Interviewer: How does a small protein grip a surface where exposed hydrophobic side chains lie among acids and bases, so that a group suited to one neighbour may repel the next? That is the problem posed by this site on an integron gene cassette protein from Erythrobacter.

The target sequence is: MADYLGKQLKSDEMIDLLETHALEVVYHFDHFHEGAPDEYRITDASAGFEMLLDESQKVRTVFCYVSAEGGISAIDPAIVGVPFLHSIAEVEATGRTMECEFSSKEGIEFLGRELSWAKLTFGARAWHYEFENAALRKVTLMEGWSAP

The starting binder, a 94-residue minibinder, is: MTLREQIKEILKKNGAKKFRIEIDPEGSSVRVLVNFSDDPKDTTLIDSIYIEADDDGKPKVKRFSLDDDDATVKAFEQIVELLKKSPEFKPAKR

Folding the sequences together gives this model.
Amino acid sequence: MADYLGKQLKSDEMIDLLETHALEVVYHFDHFHEGAPDEYRITDASAGFEMLLDESQKVRTVFCYVSAEGGISAIDPAIVGVPFLHSIAEVEATGRTMECEFSSKEGIEFLGRELSWAKLTFGARAWHYEFENAALRKVTLMEGWSAP
Amino acid sequence: MTLREQIKEILKKNGAKKFRIEIDPEGSSVRVLVNFSDDPKDTTLIDSIYIEADDDGKPKVKRFSLDDDDATVKAFEQIVELLKKSPEFKPAKR
């Protein structure tokens, strides 16, 4: 999944993905003037991922569901393309080895759930790890503000 | 005020700069994606919540993602509380 960050929707890699998984691209226009730019979404509920593409049809965000959630199955770890890190301490140690920026937050209480996250940031890209009850639940791969 | 307008007010009050509110035609599901950055080049929408009405019309959070912002947690909790009281938020017809 990580290799798709920054790919164009019409790239050979993306076309192959869409055809192999029989995926639909859903277009979202800012019809209600809510300040969100136009985006394209791809959801593969059986494979356990969701992609957000920007208005230029470039992949910006990939949600990888480590735990099954809301009708989306758990992803195969082998296809994600980044290390599966199972604690904030492991993410921090990985960040030191890679010499990248590390940030985290613990003790988040949300709707009776105990949540935490850790993020590695390197240039315009980030790997975001979400935990519930100290178990990895989601990995989010991002390419943000510095992309053209 | 419509449900969309009420959600929009909650997001703005909590400092959201960019957001997308998705409500199905029957009012049985709500998805909100949000970004608190003032940077117009930052188009990332990671903070998200997806909520469905159960058979009693109560909000059930089905999916969510949280990034670094206490304001996101407050906004999403306020949206869930709003949905508990909204007559527009109701189970899908069968």

Designer: All the structures and effects here are computed predictions about the interface, not measurements. Each mutant is compared with the incumbent, the best design so far.

Interviewer: In the binder's fourth strand, Val61 touches target Leu111. Phe64 rests against target Phe110, Arg113, Leu115 and Arg137. Assume V61I and F64R are introduced. Is binding predicted to drop?

Designer: Yes, it is predicted to drop. Ile61 reaches target Phe110 as well as Leu111. Arg64 forms a salt bridge with target Glu132 but brings positive charge close to Arg113 and Arg137. That repulsion is a plausible cause, though the mutations aren't separated.

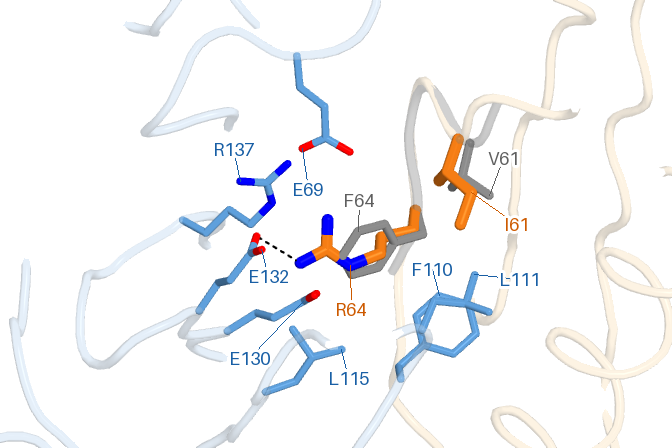
F64R and V61I near target Phe110, Leu111, Glu132 and Arg137, with old side chains gray, new ones orange and target residues blue. The close-ups each come from a single predicted structure, whose polar contacts are dashed; the text follows the consensus of the predictions, so the two can differ.

Interviewer: Now F64R comes with V73A, where the binder's second helix meets target Phe110. Would they likely compromise the hold?

Designer: Yes, they probably would. Ala73 still touches Phe110. Arg64 pairs with target Glu130 and Glu132, yet again sits near Arg113 and Arg137. F64R is common to both weaker mutants, which suggests, without isolating it, that these salt bridges don't repay the cost of a cation here.

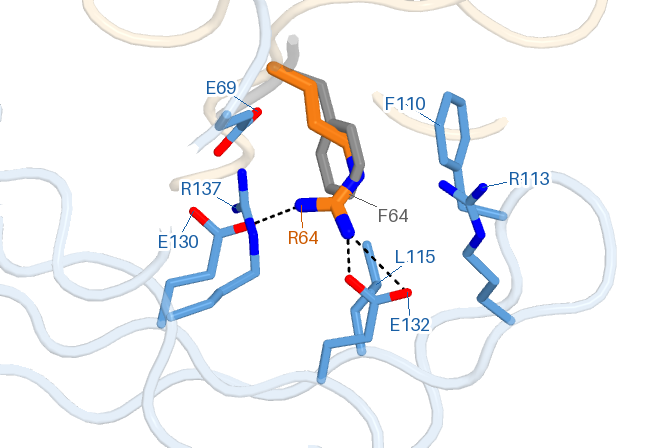
F64R with target Phe110, Arg113, Glu130, Glu132 and Arg137.

Interviewer: Binder Ile49, in the third strand, and loop residue Leu66 both lean on target Phe110, and Leu66's backbone hydrogen-bonds to target Glu130. What do I49P and L66R do to predicted affinity?

Designer: They lower it sharply, and the binder has no reliable placement, so I can't describe new contacts. Proline removes a backbone hydrogen-bond donor from a strand, and arginine puts charge in a hydrophobic spot. Either could be responsible.

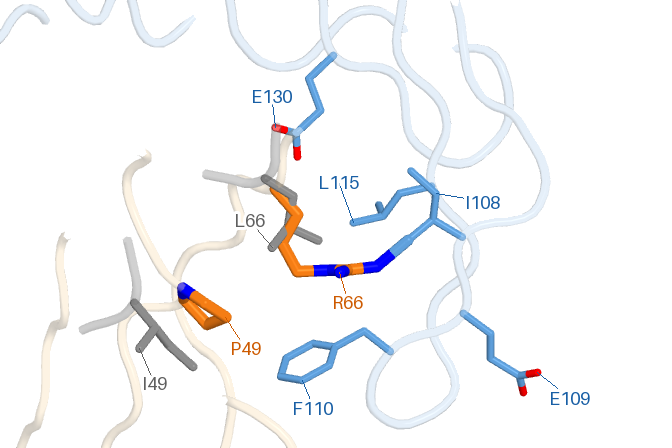
L66R and I49P with target Phe110, Leu115 and Glu130.

Interviewer: Arg20, in the binder's first strand, touches target His28 and forms a salt bridge with Glu39. True or false: R20K, together with F64L at the phenylalanine beside target Phe110, is predicted to bind less tightly than the incumbent.

Designer: False; predicted binding is roughly equal. Lys20 loses the salt bridge but hydrogen-bonds to the target backbone at Ala36 and Pro37. Leu64 touches Phe110 and preserves the backbone hydrogen bonds to target Glu69, Arg137 and Lys138. Position 64 apparently can do without a ring, at least with this uncharged replacement.

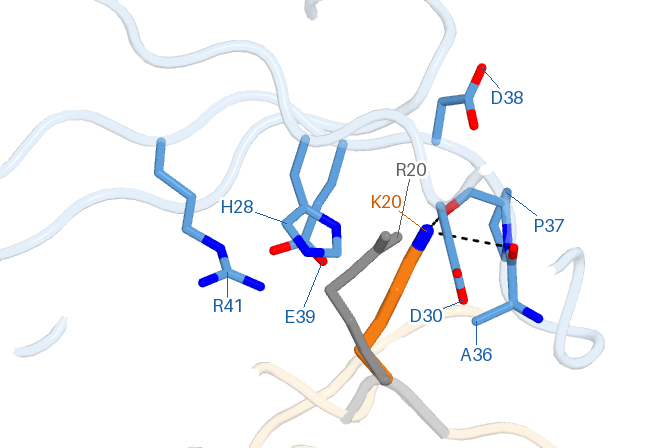
R20K with target His28, Ala36, Pro37 and Glu39.

Interviewer: Binder loop residue Asp67 pairs with target Lys119 and hydrogen-bonds to His128. Assume D67L is introduced. Is binding predicted to drop?

Designer: No, it is predicted to stay level. Leu67 lies against target His128, Thr140 and Met142, and its backbone bonds to His128. Nonpolar contact seems to make up for the lost ion pair. The starting design remains the incumbent.

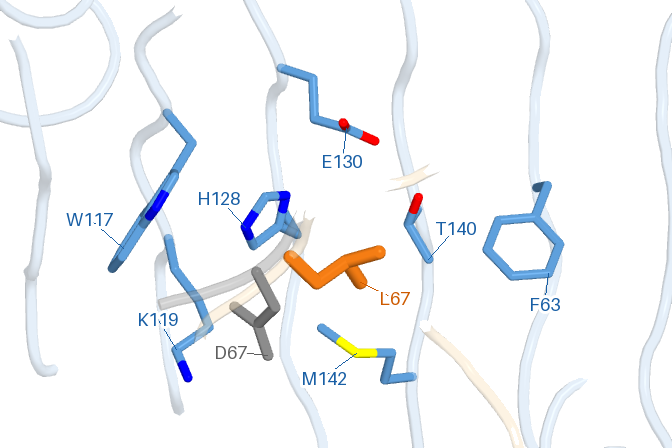
D67L with target Lys119, His128, Thr140 and Met142.

Interviewer: Lys18, in the binder's first strand, brushes target Gly35. Would K18R likely compromise the hold?

Designer: Unlikely; the hold probably stays the same. Arg18 keeps both the charge and the Gly35 contact, and finds no new partner.

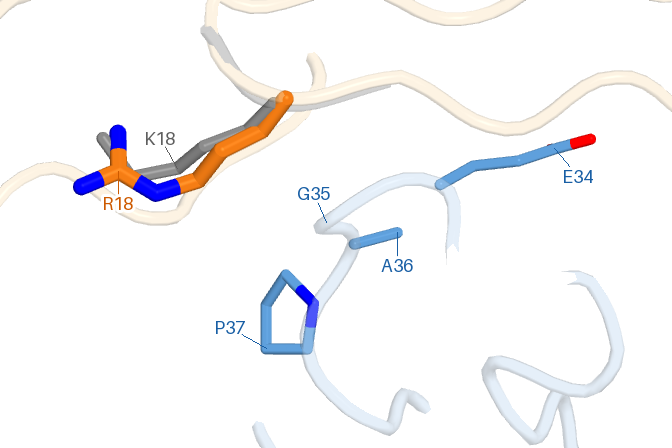
K18R beside the target loop from Glu34 to Pro37.

Interviewer: Along that strand, binder Ile21 touches target Glu34 and hydrogen-bonds to it through the backbone. What does I21T do to predicted affinity?

Designer: Nothing meaningful. Thr21 gives up the side-chain contact but retains the backbone bond, probably the more useful part. Both residues are beta-branched and suit a strand.

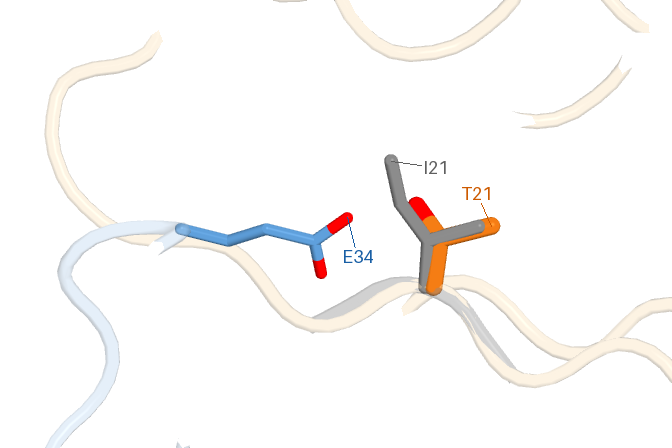
I21T with target Glu34.

Interviewer: Leu33, in the binder's second strand, only grazes target Arg41 and Leu52. True or false: L33I is predicted to bind less tightly than the incumbent.

Designer: False; the two are predicted to bind about equally. Ile33 just skims Arg41, so there seems little interface here for a change of branching to affect.

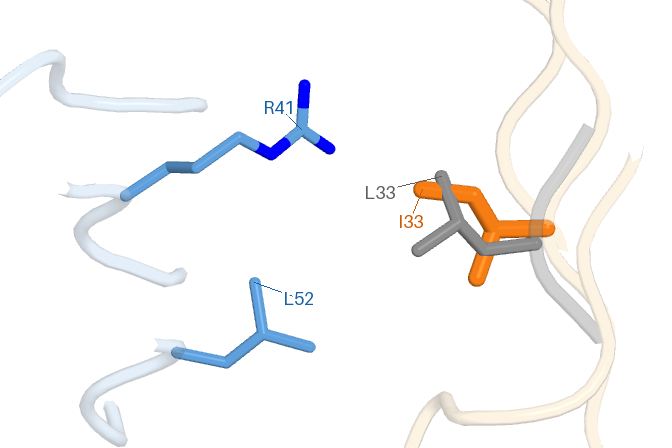
L33I with target Arg41 and Leu52.

Interviewer: Binder loop residue Thr44 hardly reaches target Thr61 and Met142. Assume T44I is introduced along with D67L, which removes the aspartate paired with target Lys119. Is binding predicted to drop?

Designer: No, it is predicted to rise, and this mutant becomes the incumbent. Ile44 settles against target Leu52, Asp54 and Arg60, while Leu67 now meets target Phe110. D67L alone was neutral, which points to T44I or the combination. Since Leu67 has changed partners, the gain may involve a wider resettling of the loops.

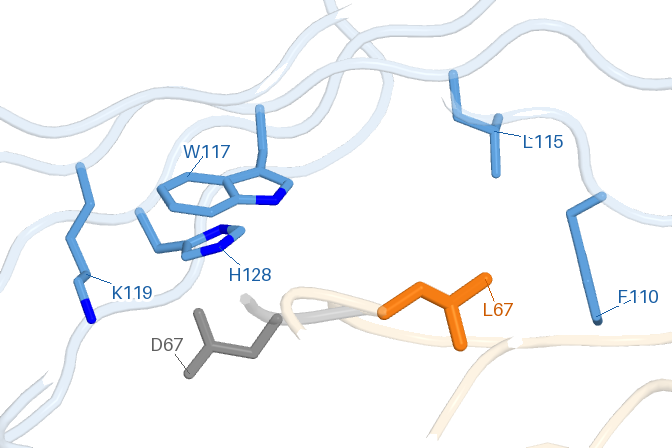
D67L with target Phe110, Leu115, Lys119 and His128.

Interviewer: Binder Phe19 touches target Glu34, with a hydrogen bond between their backbones. Binder Lys62, in the fourth strand, makes a similar bond with target Gly70. Would F19Y and K62I likely compromise the hold?

Designer: Unlikely; it probably holds steady. Tyr19 and Ile62 touch the same partners, but those backbone bonds disappear, as does the one from binder Ile21 to Glu34. These edges appear to tolerate some loosening.

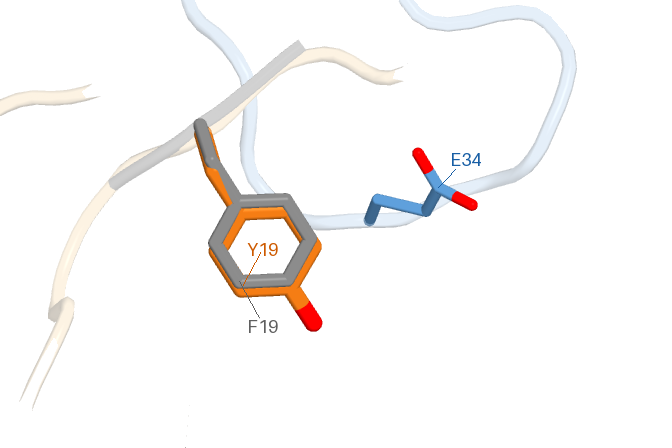
F19Y with target Glu34.

Interviewer: In the incumbent, Leu67 touches target Phe110, while its loop neighbour Asp68 lies against target Trp117 and hydrogen-bonds to His128. What do L67E and D68Y do to predicted affinity?

Designer: They lower it. Glu67 restores a salt bridge to target Lys119 but leaves Phe110, and Tyr68 finds no stable partner. An acid at 67 was acceptable earlier, so I suspect the loss of Asp68's compact polar fit, though neither mutation is tested alone.

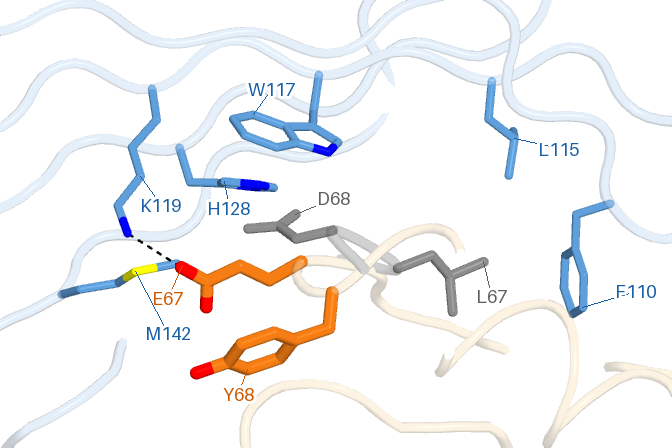
L67E and D68Y with target Phe110, Trp117, Lys119 and His128.

Interviewer: Asp47, in the binder's third strand, makes no lasting contact with the target. True or false: D47K is predicted to bind less tightly than the incumbent.

Designer: False; it is predicted to bind more tightly, and it becomes the incumbent, carrying T44I and D67L with it. Lys47 makes no lasting contact either, so its own contacts can't explain the gain. Elsewhere, binder Leu66 gains target Phe63 and binder Leu67 gains target Leu115, while binder Phe64 leaves target Phe110. The charge reversal might shift the binder's seating or improve long-range attraction to an acid-rich target.

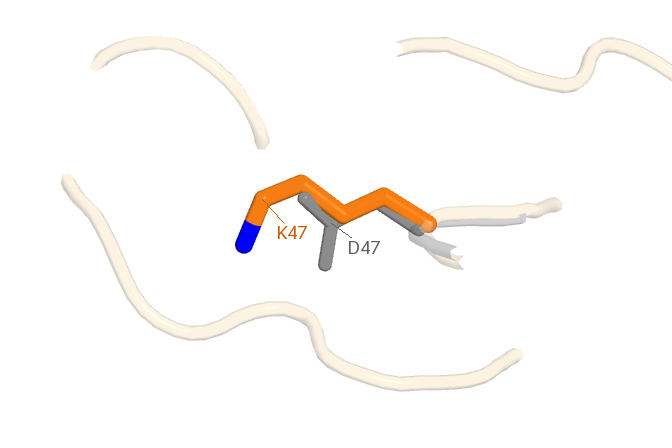
D47K, with no target residue close enough to be drawn.

Interviewer: Arg63, in the binder's fourth strand, lies along target Tyr65, Glu69, Gly70 and Ile72, and hydrogen-bonds to Gly70's backbone. Assume R63E is introduced. Is binding predicted to drop?

Designer: No, it is predicted to stay level. Glu63 hydrogen-bonds to target Tyr65 and pairs with Lys138, but sits near the like-charged Glu69. With both charges nearby, gains and losses plausibly cancel.

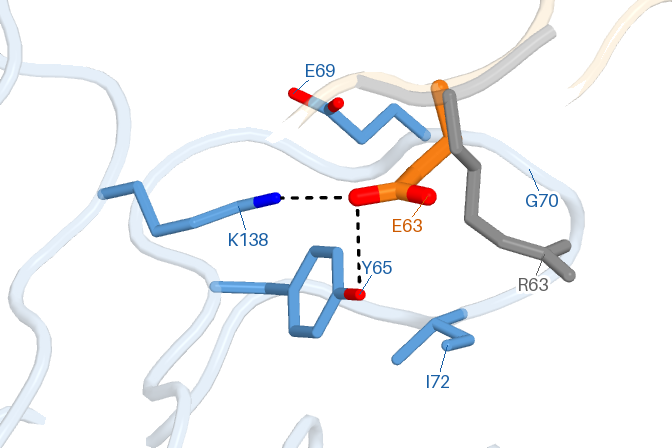
R63E with target Tyr65, Glu69, Gly70, Ile72 and Lys138.

Interviewer: Binder Ile44 sits against target Leu52, Asp54 and Arg60. Would I44Y likely compromise the hold?

Designer: Unlikely; the hold is probably unchanged. Tyr44 leaves Leu52, reaches target Trp145 and hydrogen-bonds to Arg60. There seems to be room for a ring, but no net benefit.

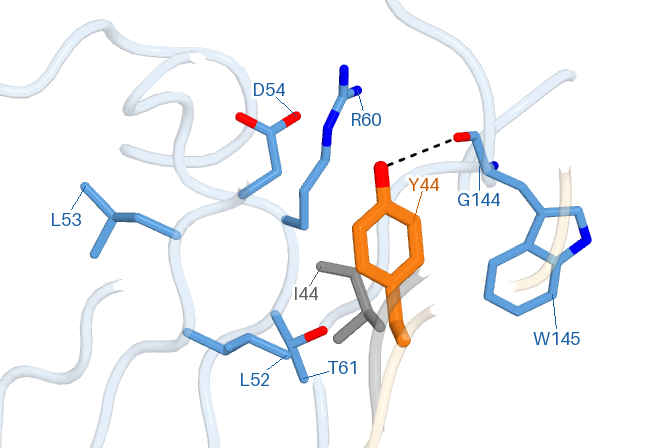
I44Y with target Leu52, Asp54, Arg60 and Trp145.

Interviewer: Glu77, in the binder's second helix, touches target Phe110 and Leu111. What does E77A do to predicted affinity?

Designer: Nothing meaningful. Ala77 still touches Phe110, and binder Val73 picks up target Ile108. The carboxylate had no salt bridge to the target, which may be why it is dispensable.

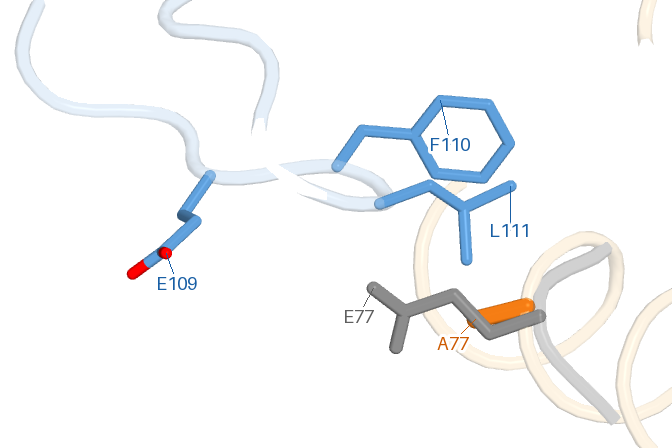
E77A with target Glu109, Phe110 and Leu111.

Interviewer: True or false: I44S, which shortens the binder side chain lying on target Leu52, Asp54 and Arg60, is predicted to bind less tightly than the incumbent.

Designer: False; predicted binding is much the same. Ser44 instead meets target Trp145 and Ser146. Isoleucine, tyrosine and serine all serve in this background, so the earlier gain can't simply be put down to isoleucine's hydrophobic contacts. The loop seems able to settle in several ways.

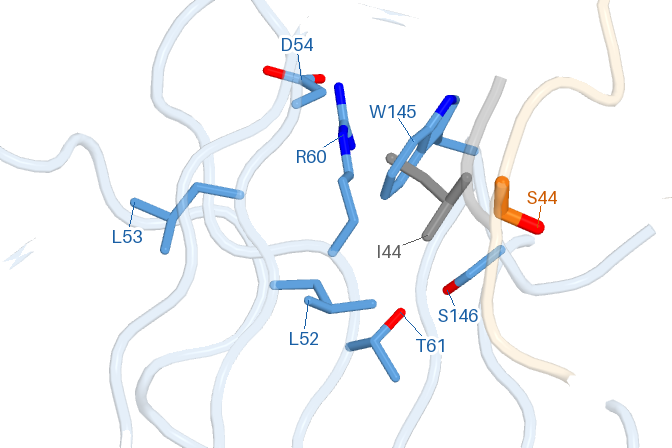
I44S with target Leu52, Arg60, Trp145 and Ser146.

Interviewer: Binder Lys62 meets target Gly70 backbone to backbone. Assume K62E is introduced. Is binding predicted to drop?

Designer: No, it is predicted to hold steady. Glu62 keeps that bond. The side chain isn't involved, which probably explains why reversing its charge matters so little.

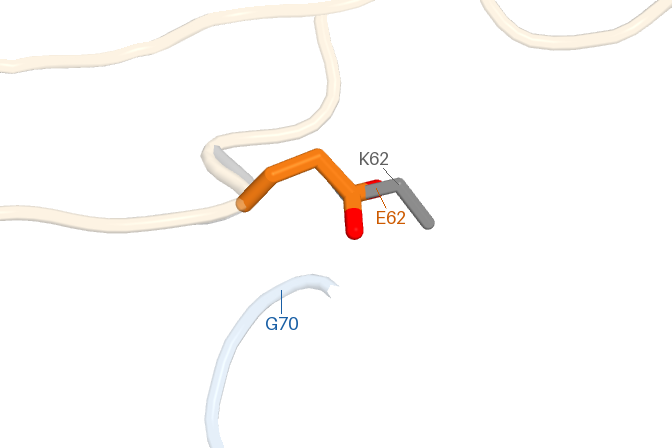
K62E with target Gly70.

Interviewer: Suppose K62E is combined with R63S, removing the binder arginine that spans target Tyr65 to Ile72. Would that likely compromise the hold?

Designer: Unlikely; it probably stays the same. Glu62 keeps its bond to target Gly70, and Ser63 hydrogen-bonds to target Glu69. Arginine's broad contact appears replaceable by a small polar group.

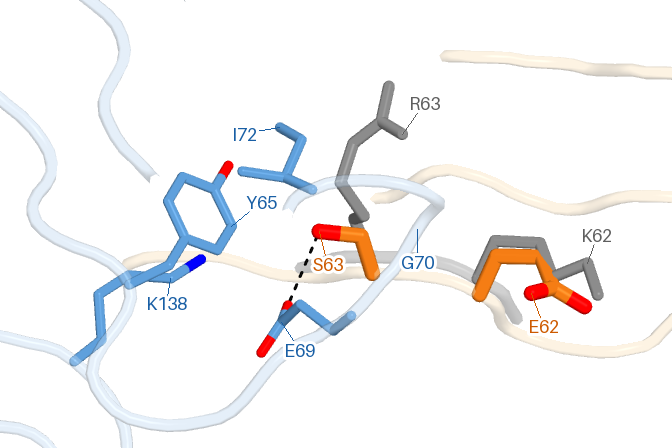
R63S and K62E with target Tyr65, Glu69, Gly70 and Ile72.

Interviewer: Which design comes out best overall?

Designer: The one carrying T44I, D47K and D67L. It is predicted to bind far better than the starting design, with a confidently modelled interface.

Its sequence is: MTLREQIKEILKKNGAKKFRIEIDPEGSSVRVLVNFSDDPKDTILIKSIYIEADDDGKPKVKRFSLLDDDATVKAFEQIVELLKKSPEFKPAKR

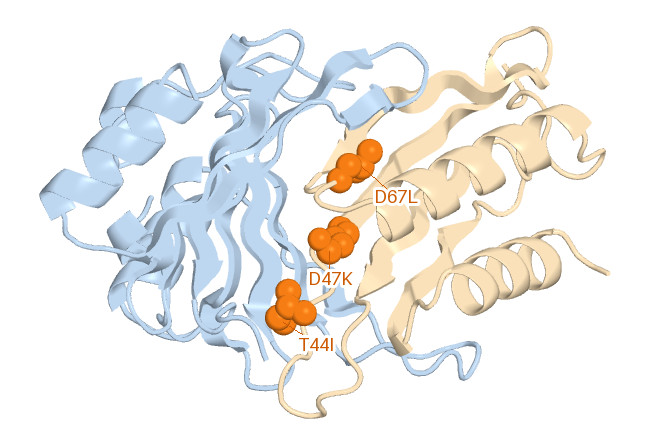
The whole final complex, with the target pale blue, the binder pale orange and side chains that differ from the start as orange spheres.

Interviewer: So what does this target want from a binder?

Designer: The predictions favor hydrophobic cover for target Phe110, Leu111 and Leu115, supplied by binder Ile49, Phe64, Leu67 and the helix face bearing Val73, Phe76 and Val80. Binder Leu66 fits against target Phe63 and Met142, with Ile46 also on Met142. Position 64 seems best kept nonpolar, its backbone bonded to target Glu69, Arg137 and Lys138, and a small acid at 68 suits target Trp117 and His128. At the other end, binder Arg4, Arg20 and Glu22 complement target Glu34, Glu39 and Arg41.

They also favor lysine over aspartate at binder position 47, despite its lack of direct contact. Positions 44, 62, 63 and 77 accept quite different side chains, and 18, 21 and 33 accept modest swaps.

The changes to avoid, all seen only in pairs, are arginine at 64 beside the target's own arginines, proline at 49 with arginine at 66, and glutamate at 67 with tyrosine at 68. On this mixed surface, a new salt bridge is not enough to expect tighter binding.